# Tuning a minibinder against a bacterial DUF3892 protein

The binder covered a mixed surface on a bacterial DUF3892 domain-containing protein: a helix bearing both charged and hydrophobic side chains, with strands and loops beside it. Every structure and binding verdict here came from computation, not experiment.

The target sequence: MTEIEITGIRKDNGNHENPFEAISHYRWVQHGTDNGGISPRLKVVGWLDDGVKAYVERVRPRAYCYVNTSRNGTRFLQTEADATEQNNLLKLPEV

The starting 66-residue minibinder: SYRGYSLEELRRISPVAYAQAKERQARRARVARGELSPNPLDWEFTPEEMRDMEEIEAEFRRRRAA

Folding the sequences together gives this model.
């Protein structure tokens, strides 16, 4: 099973209704390897569409991502709900 | 399904999105036959494919704005 950790976000400095829409790229590392990079949002979304699992682990335990859609039709990664919000994608370092 | 649409629905609403979904199905078939890496991270996307992804998002965005 292909898994990646999302470790950073890059924002496009645009004016967006939804802060998740501002993310233009995700920094990622393939779990168990030294393979990683910074990739455009739609490329990473496409990976999840193709069965890649993505997670955030600022704190244990990791929170897995799913693809969500804004009211404007923009597709983006969001971590599954957790009461702590500690693994929210928006809290990752900007790269 | 793509964005919650079946392939049949997608064919009607976005030919570009339908073509992309069909290409993804073809990649999955090649993986099953051992002809392509099972790791989607190894699949290369051409600049044209990336532009198509952007156009699909813009198309859906325009439809929602209308």
């Amino acid at each position: 099973m292909t898994e990646i950790e999302i470790t950073g976000i890059r924002k496009d400095n645009g004016n967006h209704e939804n802060p998740f829409e501002a993310i233009s790229h995700y920094r990622w590392v393939q779990h168990g390897t030294d393979n990683g990079g910074i990739s455009p949002r739609l490329k990473v979304v496409g990976w999840l569409d193709d069965g890649v699992k993505a997670y955030v682990e600022r704190v244990r335990p990791r929170a897995y991502c799913y693809v969500n859609t804004s009211r404007n039709g923009t597709r983006f990664l969001q971590t599954e709900a957790d009461a702590t919000e500690q693994n929210n994608l928006l809290k990752l370092p900007e790269v | 399904s793509y964005r919650g649409y079946s392939l049949e629905e997608l064919r009607r609403i976005s030919p570009v999105a339908y073509a992309q979904a069909k290409e993804r199905q073809a990649r999955r078939a090649r993986v099953a036959r051992g002809e392509l890496s099972p790791n989607p991270l190894d699949w290369e996307f051409t600049p044209e494919e990336m532009r198509d992804m952007e156009e699909i998002e813009a198309e859906f965005r325009r439809r929602r704005a209308a």

At the outset, binder Leu41, in a long loop, nestled among target Thr2, Ile4, Trp28, Gln30 and Trp47. The binder's third helix ran past target Leu42 toward Arg71 and Asn72, and its second helix offered Arg24 to target Asp49. Each round mutated the running best and was judged against it.

## Round 1: Phe45 to Tyr

Mutating binder Phe45 to Tyr increased predicted affinity greatly. Both rings lay against target Lys43 from the binder's long loop, so the contacts did not explain the gain. Tyrosine keeps the aromatic face and adds a hydroxyl, which may suit the polar groups along the target helix. Tyr45 was carried forward.

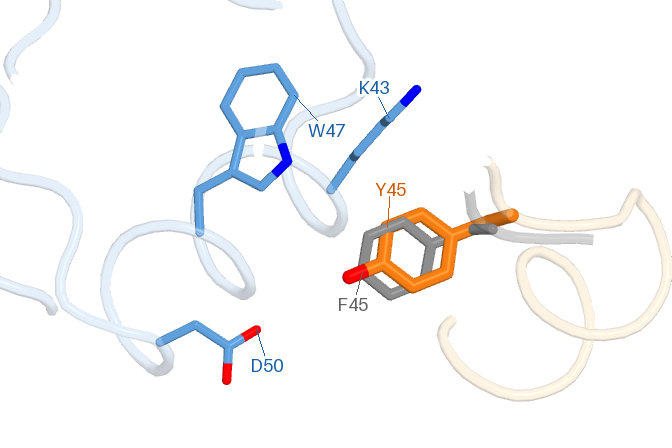
Phe45 to Tyr near target Lys43, Trp47 and Asp50, with the old side chain gray, the new one orange and target residues blue. These views use one predicted model apiece and draw its polar contacts as dashes; some don't hold up in repeat predictions, and the text doesn't count them.

## Round 2: Glu54 to Lys

With Glu54 changed to Lys, the binder was predicted to bind more weakly. Either side chain rested on target Leu42 from the third helix. Binder Tyr45 gained contact with target Trp47, while binder Met50 lost target Pro40. A positive charge may be less welcome near target Arg41 and Lys43, though no direct repulsion appeared. The running best stood.

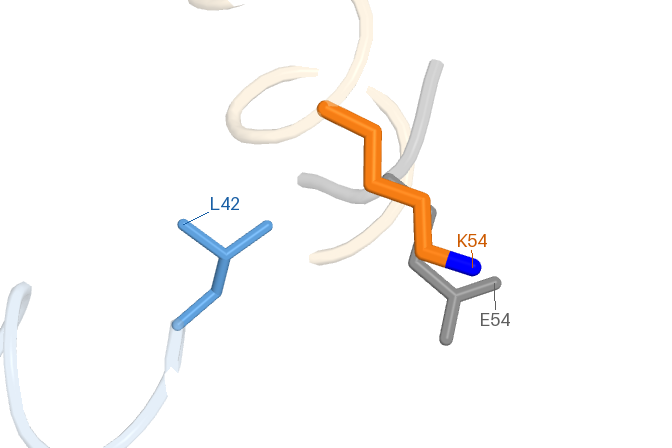
Glu54 to Lys beside target Leu42.

## Round 3: Glu54 to Lys and Phe60 to Ile

Combining Glu54 to Lys with Phe60 to Ile was predicted to be advantageous. Lys54 still lay against target Leu42. Further along the third helix, Phe60 had made no stable contact, whereas Ile60 settled against target Thr69 and Gly73. Binder Tyr45 added contact and a hydrogen bond with the backbone of target Gly46, and binder Arg27 paired with target Asp50. Binder Arg3 lost its hydrogen bond to target Gly73 but also left the like-charged target Arg75.

Since Lys54 alone had ranked lower, the gain probably came from Ile60, whose compact branched shape may fit this spot better than a ring. Both mutations were kept.

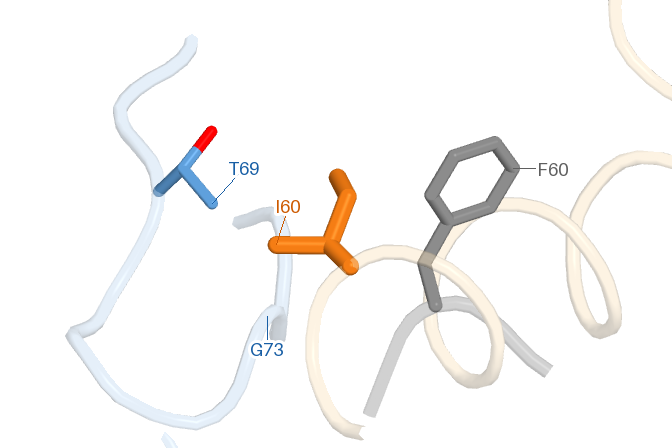
Phe60 to Ile against target Thr69 and Gly73.

## Round 4: Glu57 to Leu

Predicted affinity decreased sharply when Glu57 became Leu. From the third helix, the glutamate had formed a salt bridge with target Arg41, hydrogen-bonded to the backbone of Arg75 and touched Leu42, Gly73 and Thr74. Leucine can make neither polar interaction and only grazed Gly73. The binder shifted, with its Met53 sliding from target Leu42 to Gly73 and Arg75, which suggests the carboxylate had anchored the helix. Glu57 stayed.

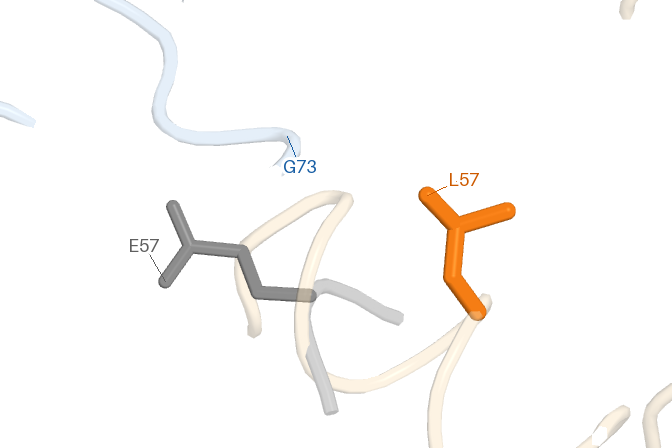
Glu57 to Leu near target Gly73, with the old binder superposed on the new pose.

## Round 5: Ala21 to Glu

Ala21 to Glu was predicted to be tolerated, ranking about level with the running best. Neither side chain at this second-helix position held any contact with the target, so the added charge apparently had no partner there. It was not adopted.

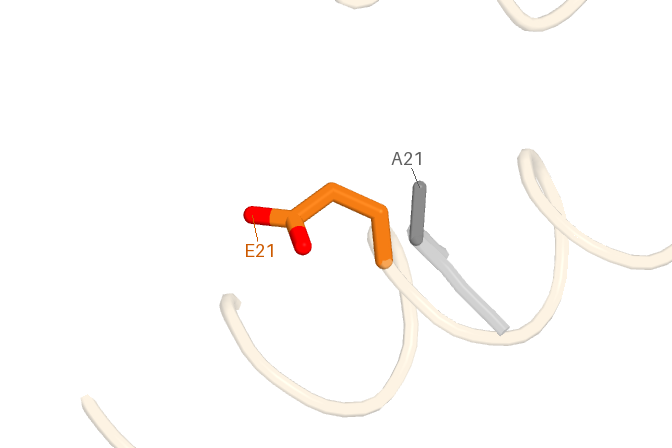
Ala21 to Glu, with no target residue near enough to draw.

## Round 6: Pro40 to Tyr

The mutation of binder Pro40 to Tyr was predicted to be severely damaging. This loop proline had sat against target Asp50 and Val52 while its backbone hydrogen-bonded to Trp47. The variant could not be placed reliably on the target, so its contacts could not be read. A bulky side chain without proline's backbone constraint may disturb the loop that presents binder Leu41. Pro40 was retained.

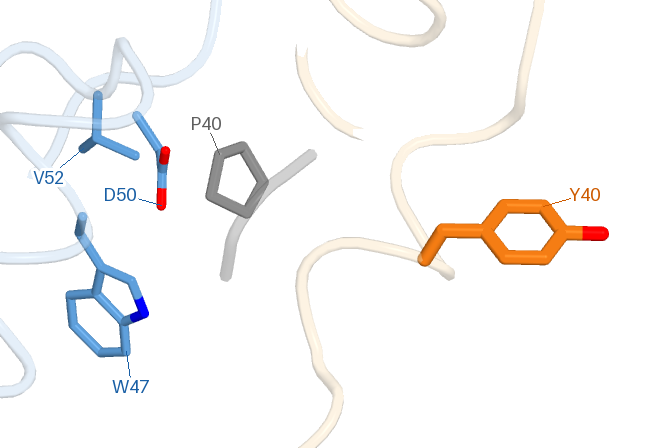
Pro40 to Tyr near target Trp47, Asp50 and Val52, with the variant superposed on the earlier design's pose.

## Round 7: Glu57 to Phe

Glu57 to Phe ranked far lower than the running best. The ring replaced the glutamate's salt bridge and hydrogen bond with no lasting contact at all. The pose moved again, pulling binder Met53 off target Leu42 and binder Ile60 off target Thr69. As with leucine, hydrophobic bulk seemed a poor substitute for a carboxylate facing target Arg41, and the mutation was dropped.

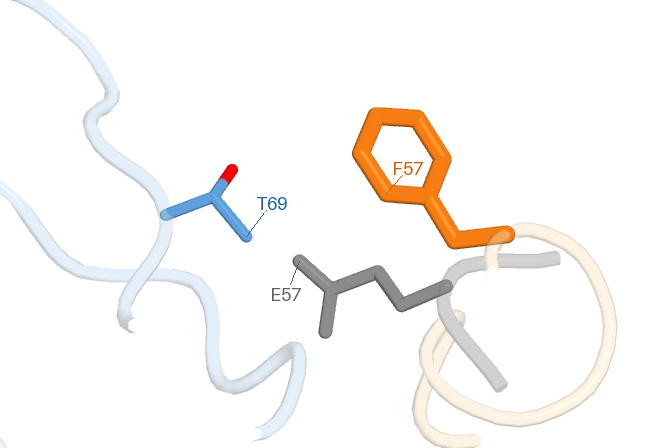
Glu57 to Phe with target Thr69, the old binder overlaid on the new pose.

## Round 8: Met50 to Phe

Changing binder Met50 to Phe brought a large decrease in predicted affinity. Early in the third helix, methionine had spanned target Leu42 and Lys43; phenylalanine kept Leu42 but traded Lys43 for Gly46. Elsewhere, binder Asn39, Glu57 and Arg61 lost their packing against target Thr2, Leu42 and Asn72, respectively. Such scattered losses suggest that a rigid ring propped the surfaces apart where a flexible chain had conformed. Met50 remained.

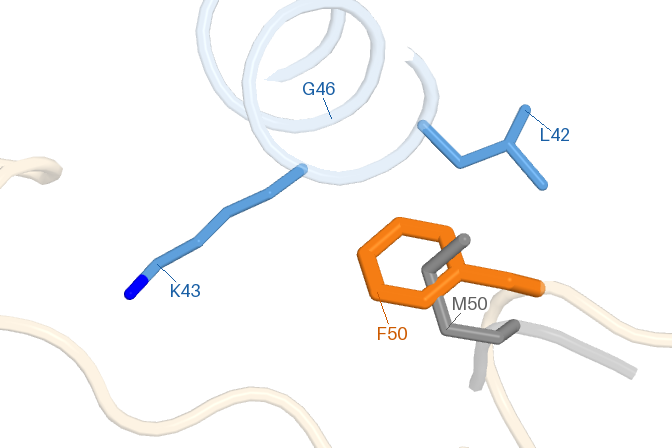
Met50 to Phe among target Leu42, Lys43 and Gly46, with the old binder overlaid on the new pose.

## Round 9: Glu23 to Arg

The variant carrying Glu23 to Arg was predicted to bind more tightly. Neither residue engaged the target steadily from the second helix, but neighboring binder Arg24 formed a salt bridge with target Asp49, while binder Arg27 gave up its bridge to target Asp50. The effect was presumably indirect, perhaps because a more positive helix better complements those aspartates. This variant became the running best.

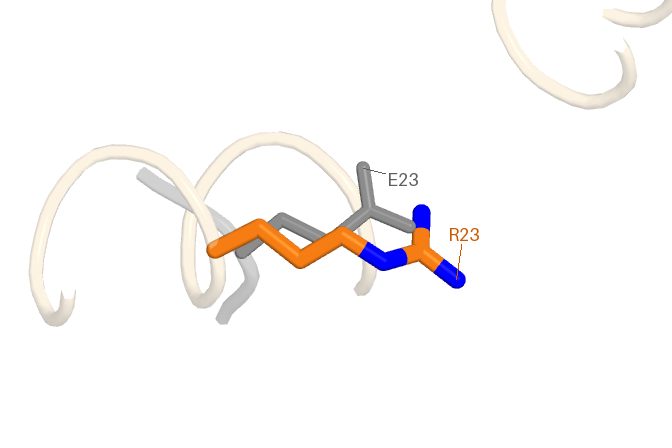
Glu23 to Arg, with no target residue close enough to show.

## Round 10: Ile60 to Gln

Ile60 to Gln decreased predicted affinity. Isoleucine had covered target Thr69 and Gly73, whereas glutamine merely brushed Gly73. Binder Glu57 also lost touch with that glycine, and binder Pro40 lost its hydrogen bond to target Trp47. Taken with the original phenylalanine, this suggests the spot prefers a side chain that is both nonpolar and compact. Ile60 was kept.

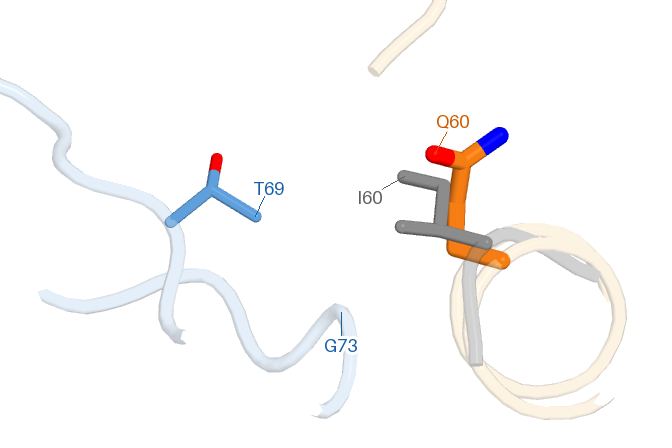
Ile60 to Gln beside target Thr69 and Gly73.

## Round 11: Pro40 to Gly and Leu41 to Glu

Together, Pro40 to Gly and Leu41 to Glu ranked far lower. No trustworthy pose emerged to replace the proline's contacts along the target helix or the leucine's seat by target Ile4, Trp28 and Trp47. Glycine could loosen the loop, and glutamate would put a charge into a largely hydrophobic pocket, but their effects could not be separated. Neither was carried forward.

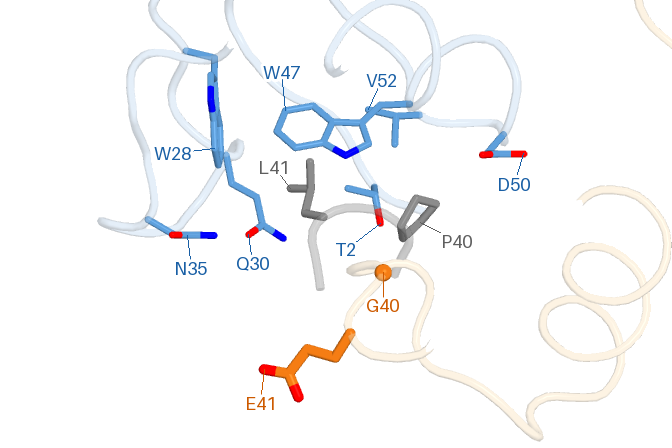
Pro40 to Gly and Leu41 to Glu near target Trp28, Trp47, Asp50 and Val52, with the variant superposed on the earlier design's pose.

## Round 12: Arg61 to Lys

Predicted affinity was essentially unchanged by Arg61 to Lys. Late in the third helix, both long basic side chains leaned on target Asn72, so the guanidinium group appeared dispensable. The hydrogen bond from binder Pro40 to target Trp47 disappeared without evident cost. The running best kept Arg61.

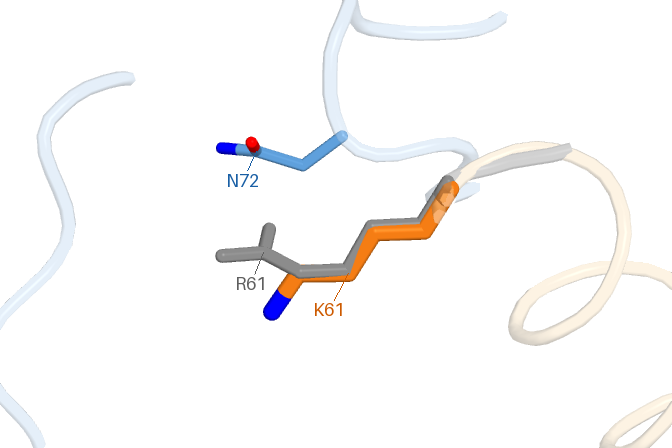
Arg61 to Lys next to target Asn72.

## Round 13: Lys54 to Arg

Lys54 to Arg was predicted to be tolerated, with no clear gain or loss. Lysine had by now only skimmed target Leu42, and arginine lay more fully against it with the same charge. That extra packing evidently counted for little, and Lys54 stayed.

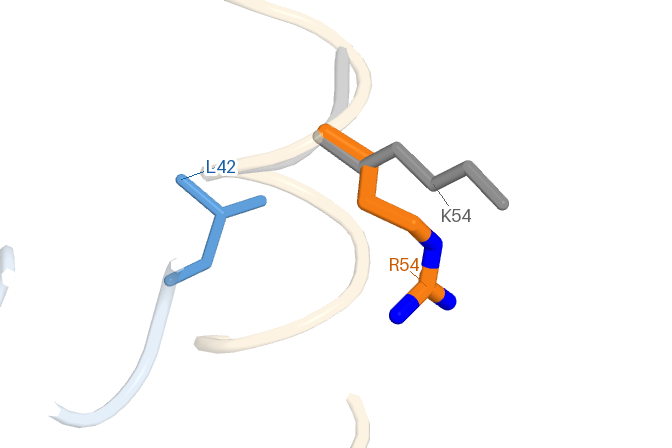
Lys54 to Arg alongside target Leu42.

## Round 14: Pro40 to Tyr

Tried on the running best that now carried Arg23, binder Pro40 to Tyr again cut predicted affinity steeply. This time the model placed the tyrosine, hydrogen-bonded to target Asp34 and resting on Asn35, away from the proline's site. Binder Trp43 took over the contacts with target Trp47 and Val52, while binder Asn39 lost target Thr2 and binder Leu41 lost target Gln30. The new contacts apparently could not repay the rearrangement of the loop, so Pro40 remained.

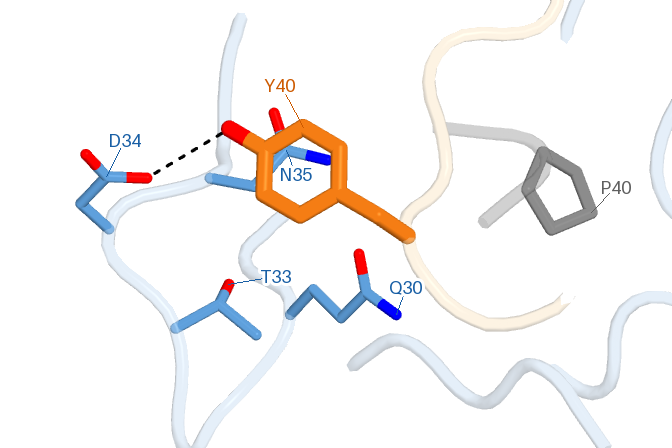
Pro40 to Tyr near target Gln30, Thr33, Asp34 and Asn35, with the old binder superposed on the new pose.

## Round 15: Met53 to Val and Glu57 to Ser

Met53 to Val paired with Glu57 to Ser was predicted to be very damaging. In a shifted pose, Val53 met target Gly73 instead of Leu42, and Ser57 made only glancing contact with target Asn72 and Gly73. Binder Asp52 took up the salt bridge with target Arg41, but binder Tyr45 lost a hydrogen bond to the backbone of target Trp47. The result matched the other replacements of Glu57, although the valine's share was unknown. Both mutations were discarded.

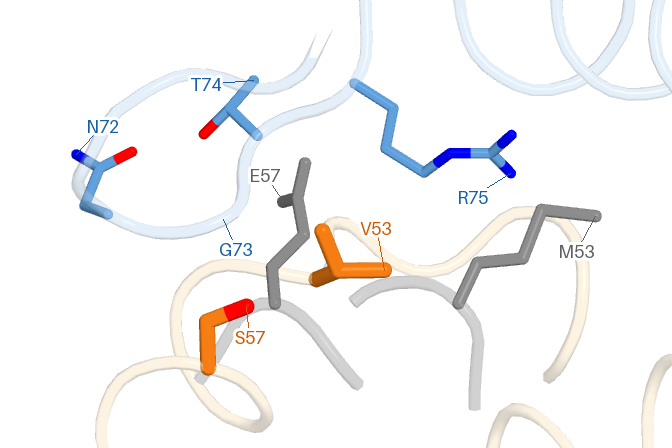
Met53 to Val and Glu57 to Ser near target Asn72, Gly73, Thr74 and Arg75, with the old binder overlaid on the new pose.

## Round 16: Lys54 to Met

With Lys54 mutated to Met, the binder was predicted to bind much more weakly. Methionine lay against target Leu42 more fully than lysine had, so the contacts offered no explanation. Glutamate, lysine and arginine had all been workable here, hinting that this position prefers a charged tip. The running best was unchanged.

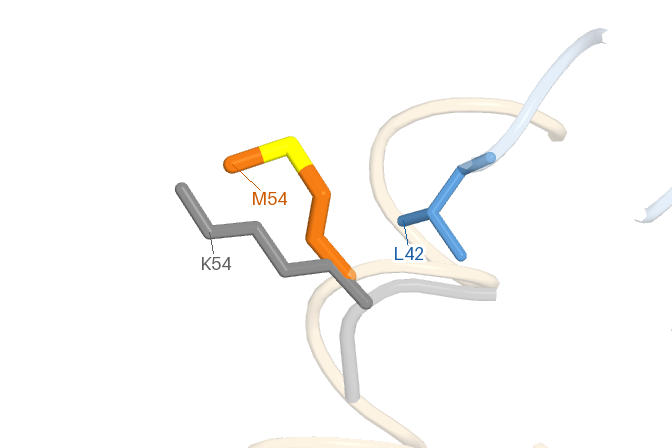
Lys54 to Met beside target Leu42.

## What the target wants from a binder

The best design came from round 9 and carried Glu23 to Arg, Phe45 to Tyr, Glu54 to Lys and Phe60 to Ile. It ranked far higher than the start, with a confidently predicted interface.

Its sequence: SYRGYSLEELRRISPVAYAQAKRRQARRARVARGELSPNPLDWEYTPEEMRDMKEIEAEIRRRRAA

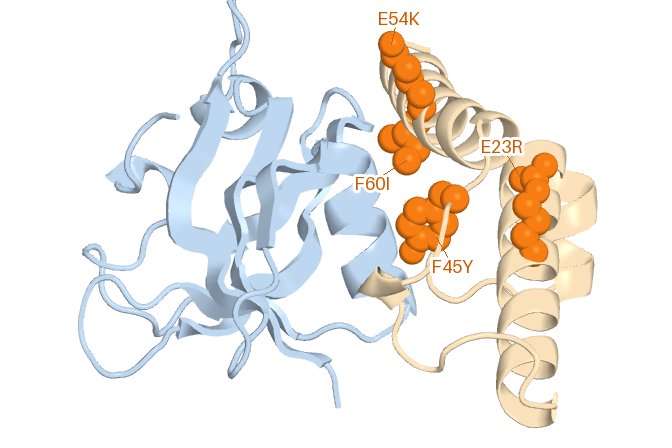
The final complex, with the target pale blue, the binder pale orange and side chains that differ from the start as orange spheres.

In the binder's loop, the predictions favored Pro40 against target Asp50 and Val52, with Leu41 in the pocket by target Trp28 and Trp47, though the leucine was never mutated alone. They strongly favored Tyr45, which in the final model hydrogen-bonded to target Asp50 and the backbone of Gly46 and Trp47.

On the third helix, they favored Glu57 facing target Arg41 and the Arg75 backbone, flexible Met50 over target Leu42 and Lys43, and compact, nonpolar Ile60 against target Thr69 and Gly73. Binder position 61 accepted either Arg or Lys, and position 54 did best with a charged residue. On the second helix, Arg23 was preferred beside Arg24, which bridged target Asp49 and Asp50.

The predictions argued against aromatic rings at binder positions 40, 50 and 57, glutamine at 60 and methionine at 54. Every variant that gave up Pro40 or Glu57 ranked far lower.